Interviewer: How does a small helical binder hold on to a surface where long, positively charged side chains surround a few greasy ones? That is the problem at this site on the ferric uptake regulation protein from Pseudomonadota.

The target sequence is: MPKTNVITPFKKASHAHQQCSDAALSVAEDTCNSRGVRLTKLRRRVLELVWSSHEPVKAYDILDILRDEHSGSAPPTVYRALEFLQEEGMVHKIESLNAYVGCGAPDHNYASQFLICQSCGAVAEMNDTEIRNLIANKAAGMGFKIDKEIIEVKGICSQCSDKPG

The starting minibinder is: SYEFFKKFGGDEDEVIELYNRARELIDQIKEARRNGASEAEIHELEWNYDVVMLDLYSIFKKHGRLAEYNAIDDEYEEVVEEQ

Designer: It has to weigh covering nonpolar surface against the cost of stripping water from charges. It starts with its second helix across the site and its third beside target Arg38. Every structure and mutation effect here is computed, not measured.

Interviewer: The first step is Tyr69 to Arg, in the binder's third helix. Is that an upgrade or a downgrade for binding?

Designer: A predicted downgrade. Tyr69 only grazes target Arg43, and with arginine the binder cannot be placed reliably. Repulsion between the arginines is plausible, but there are no dependable contacts to confirm it. The starting sequence remains the working design.

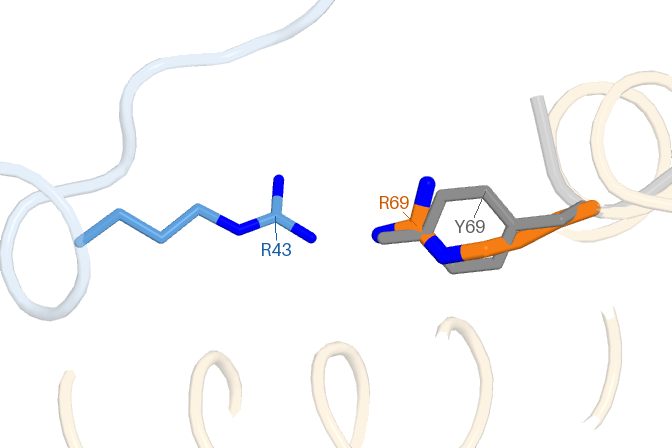
Tyr69 to Arg near target Arg43, overlaid on the earlier pose, with the old side chain gray, the new one orange and the target blue. The close-ups each come from a single predicted structure, whose polar contacts are dashed; a bond that most other predictions lack is treated as absent in the text.

Interviewer: What is the expected outcome of Asp73 to Glu, a turn along that helix?

Designer: Probably unchanged binding. Aspartate forms a salt bridge with target Arg38, while the longer glutamate rests against Arg38 and pairs with target Arg43. One ion pair seems to replace another, and Asp73 stays.

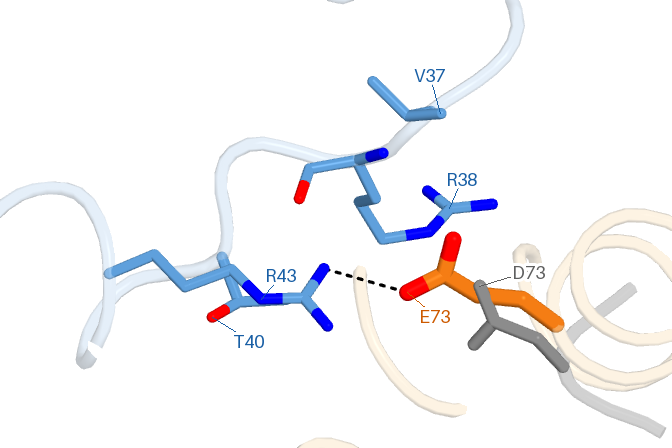
Asp73 to Glu, with target Val37, Arg38, Thr40 and Arg43.

Interviewer: Is binding worse or better with Glu44 to Asn, in the second helix?

Designer: Neither, by prediction. The hydrogen bond to target His70 disappears and the shorter asparagine finds no lasting partner, while binder Asp73 settles against target Arg38. That bond may be worth little, or its loss may be offset. Glu44 stays.

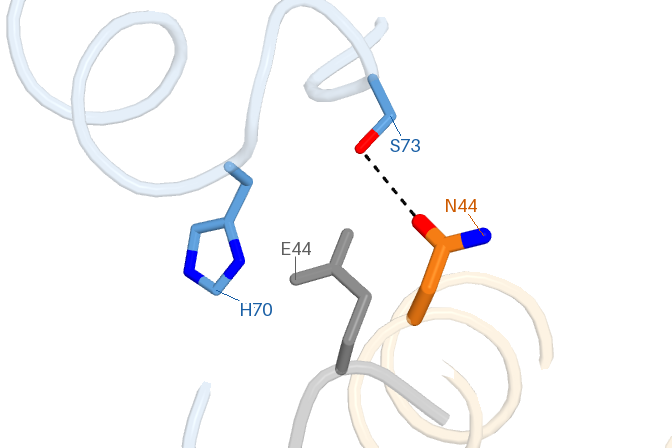
Glu44 to Asn, with target His70 and Ser73.

Interviewer: Is Trp47 to Tyr, also in the second helix, an upgrade or a downgrade?

Designer: A downgrade in modelled binding. Tryptophan lies against target Leu42, Arg45, Leu66 and His70, whereas the tyrosine variant has no trustworthy bound arrangement. A single ring probably covers too little of that patch, so the working design keeps Trp47.

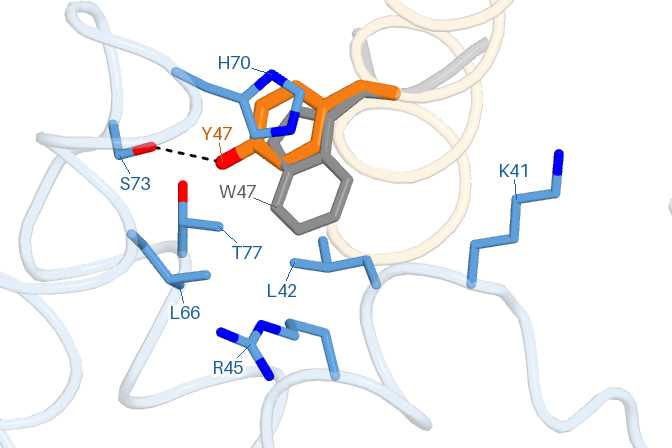
Trp47 to Tyr, with target residues including Leu42, Arg45, Leu66 and His70.

Interviewer: What should we expect from Glu77 to Lys, in the third helix?

Designer: Probably improved binding. Both side chains lean on target Arg38, and charge alone would favor glutamate, so the local contact doesn't explain it. Binder Asp50 gains a hydrogen bond to the backbone of target Lys41, which hints at a shift in how the binder sits. Lys77 enters the working design.

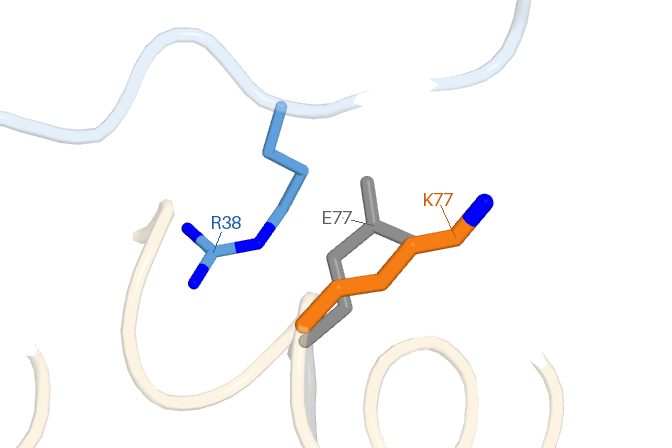
Glu77 to Lys, with target Arg38.

Interviewer: Is binding worse or better with His43 to Asp, in the second helix?

Designer: Better, as predicted. Histidine hardly reaches target Lys41 and His70, but aspartate makes a salt bridge with Lys41. Binder Trp47 also gains a hydrogen bond to target Ser73, while binder Ser58 and Glu81 ease away from target Arg80 and Arg38, respectively. The new charge pair likely outweighs those losses, and Asp43 is carried forward.

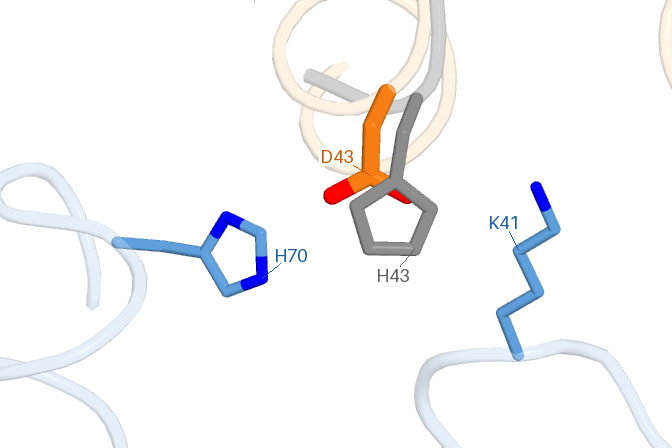
His43 to Asp, with target Lys41 and His70.

Interviewer: Take Leu54 to Val, in the middle of the binding face. Upgrade or downgrade?

Designer: A computed downgrade. Leucine touches target Arg43, Arg80 and Ala81; valine touches Leu42 and Arg80. Nearby, binder Asp50 and Val51 lose their packing against target Leu42, and Trp47 loses its bond to target Ser73. A few contacts form elsewhere, but valine seems too short to reach Arg43 and fill this space. Leucine stays.

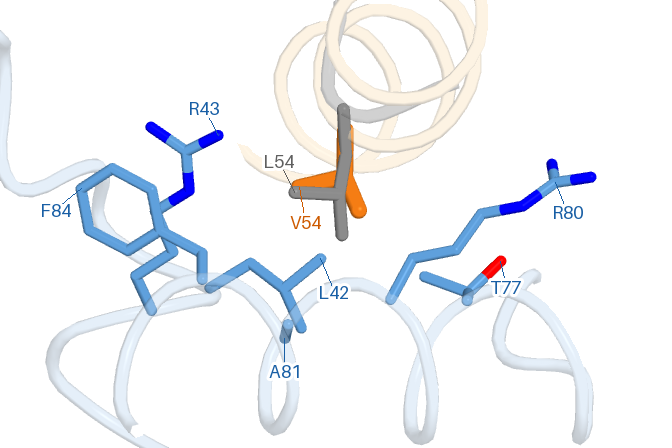
Leu54 to Val, with target residues including Leu42, Arg43, Arg80 and Ala81.

Interviewer: What is the expected result of Ser58 to Asn, one turn further on?

Designer: Probably no change in binding. Serine only brushes target Arg80 in the working design, and asparagine lies more fully against it. The added contact apparently buys little, so the mutation is left out.

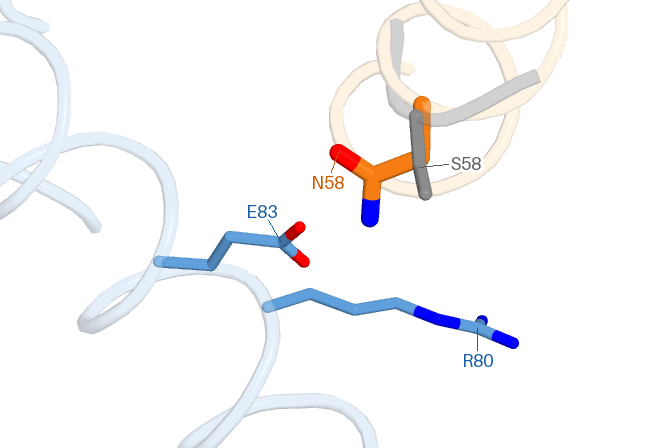
Ser58 to Asn, with target Arg80 and Glu83.

Interviewer: Does Leu54 to Glu make binding worse or better?

Designer: Better, in the prediction. Glutamate gives up leucine's contact with target Ala81, but lies along Leu42, Arg43 and Arg80 and forms a salt bridge with Arg43. Its methylene groups plausibly do some of leucine's packing, while its tip adds a complementary charge, with a reach that valine lacks. Around it, binder Val51 moves from target Leu42 to Thr77, binder Ser58 regains target Arg80, and binder Trp47 loses its bond to target Ser73. Glu54 joins the working design.

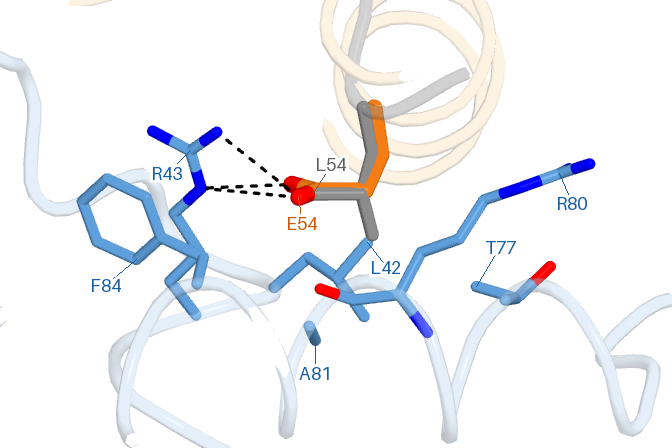
Leu54 to Glu, with target residues including Leu42, Arg43, Arg80 and Ala81.

Interviewer: Is Ser58 to Arg an upgrade or a downgrade?

Designer: Neither; a predicted sideways move. Like serine, arginine rests on target Arg80, but it brings two positive charges together. Binder Asp50 loses its packing and backbone hydrogen bond with target Leu42, and binder Tyr76 replaces Asp73 in packing against target Arg38. The contacts don't show why this costs so little. Ser58 is retained.

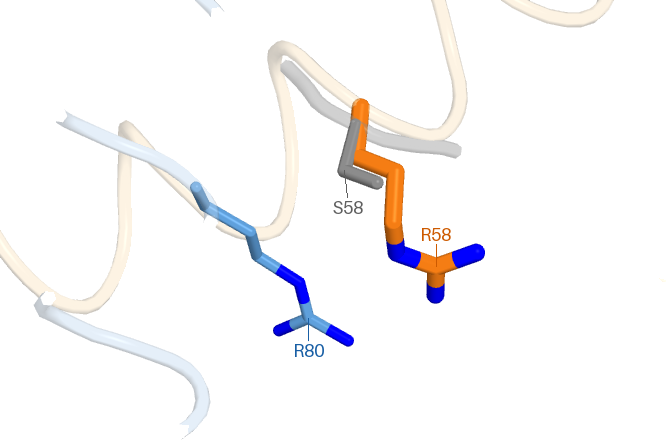
Ser58 to Arg, with target Arg80.

Interviewer: What is expected from Asp43 to Asn?

Designer: Probably about the same binding. The neutral amide loses the salt bridge and scarcely meets target Lys41, and binder Asp50, Asp73 and Tyr76 shift as in the previous step. That tempers my earlier reading: the advantage over histidine may owe as much to a small polar side chain as to charge. Asp43 stays.

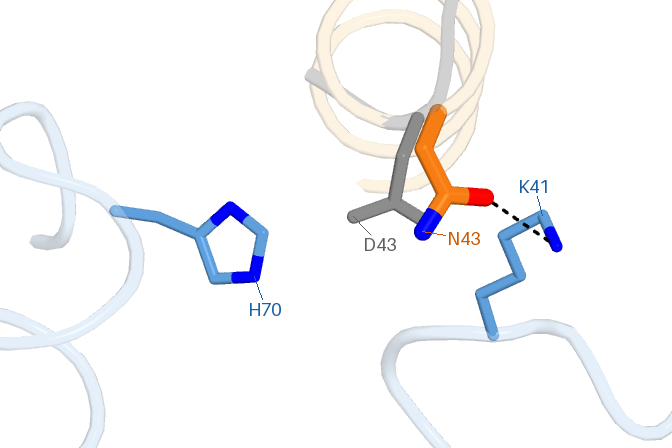
Asp43 to Asn, with target Lys41 and His70.

Interviewer: Is binding worse or better with Trp47 to Gln?

Designer: Far worse, by prediction. Without the indole spread over target Leu42, Arg45, Leu66 and His70, no convincing placement of the binder emerges. Together with the tyrosine result, this suggests a need for broad aromatic surface, which a flexible polar side chain cannot supply. Trp47 remains.

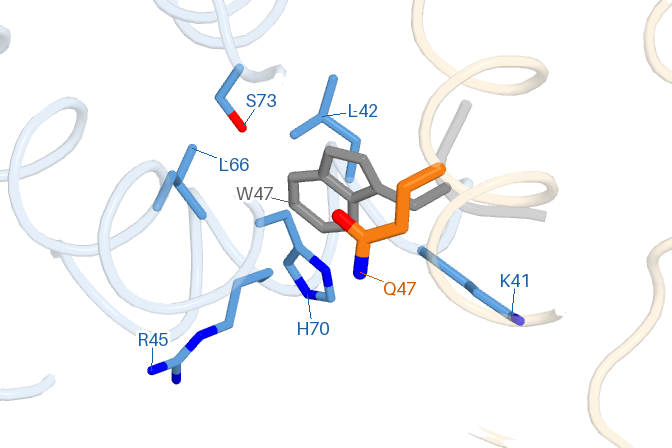
Trp47 to Gln, with target residues including Leu42, Arg45, Leu66 and His70.

Interviewer: And Glu81 to Gln, near the end of the third helix: upgrade or downgrade?

Designer: Neither, as modelled. Glutamate pairs with target Arg38, whereas glutamine holds no stable contact, and the same shifts at binder Asp50, Asp73 and Tyr76 recur. A salt bridge near a chain end may be too mobile to contribute much. The working design keeps Glu81.

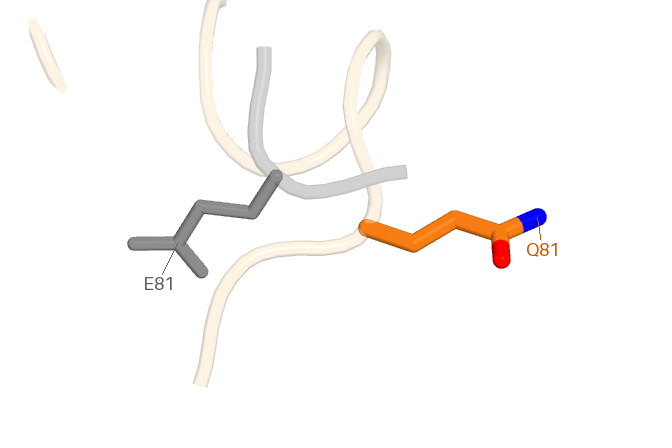
Glu81 to Gln, with the earlier binder overlaid on the new pose.

Interviewer: What is the expected outcome of Asp73 to Glu in the present working design?

Designer: Probably diminished binding. Aspartate both packs against target Arg38 and forms a salt bridge with it; glutamate keeps only the packing. Earlier, this mutation was neutral and found target Arg43 as a substitute partner. Binder Glu54 now pairs with Arg43, which may remove that compensation. Asp73 stays.

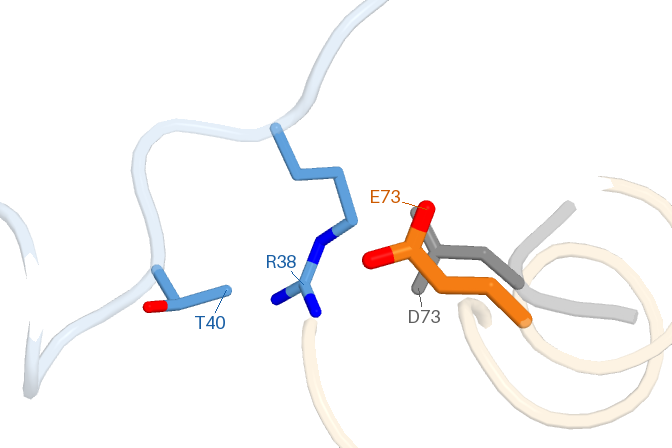
Asp73 to Glu, with target Arg38 and Thr40.

Interviewer: Is binding worse or better with Glu46 to Tyr, in the second helix?

Designer: Predicted binding is much worse. Glutamate's salt bridge with target Lys41 gives way to a glancing touch from tyrosine. At target Arg38, binder Asp73 loses its packing, Glu81 loses its salt bridge, and Lys77 brings its positive charge close. The damage may therefore come from both places, and the mutation is dropped.

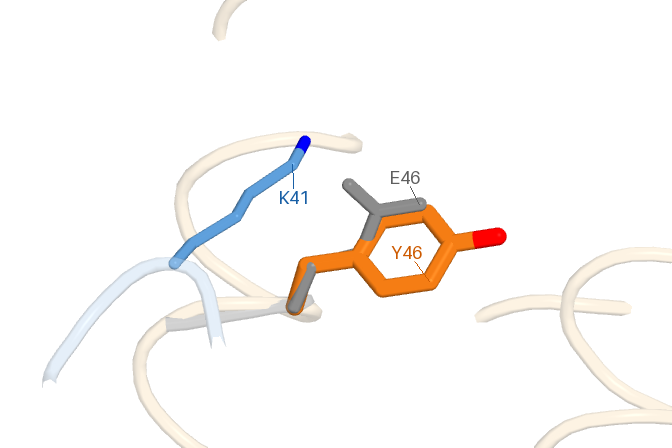
Glu46 to Tyr, with target Lys41.

Interviewer: Which design comes out best overall?

Designer: The one carrying His43 to Asp, Leu54 to Glu and Glu77 to Lys. Its predicted binding is far better than the start's, and its interface is modelled with confidence.

Its sequence is: SYEFFKKFGGDEDEVIELYNRARELIDQIKEARRNGASEAEIDELEWNYDVVMEDLYSIFKKHGRLAEYNAIDDEYKEVVEEQ

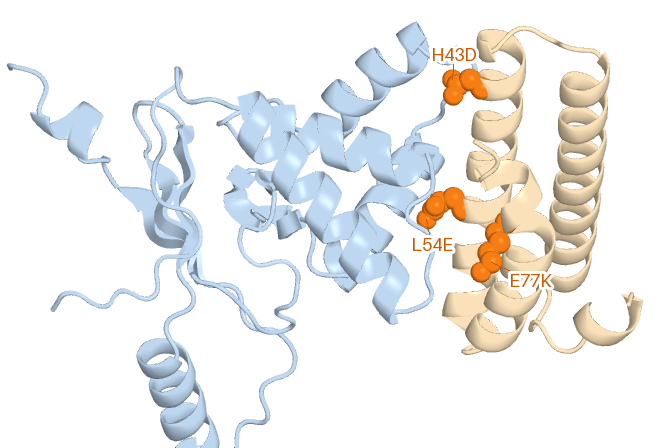
The whole final complex, with the target pale blue, the binder pale orange and the mutated side chains Asp43, Glu54 and Lys77 as orange spheres.

Interviewer: So what does this target want from a binder?

Designer: The predictions favor a large aromatic anchor among well-placed acids. On the binder, that means tryptophan at 47 over target Leu42, Arg45, Leu66 and His70, glutamate at 46 for target Lys41, glutamate at 54 for target Arg43, and aspartate at 73 for target Arg38. They also favor aspartate or asparagine at 43 and, for unclear reasons, lysine over glutamate at 77.

Binder Asp50, Val51, Asp55, Tyr57 and Lys61 make further contacts, though no mutation tests them, while positions 44, 58 and 81 tolerate the replacements tried. The predictions argue against shrinking Trp47, putting valine at 54, trading the acid at 46 for tyrosine, placing arginine at 69, or lengthening Asp73 in the final design.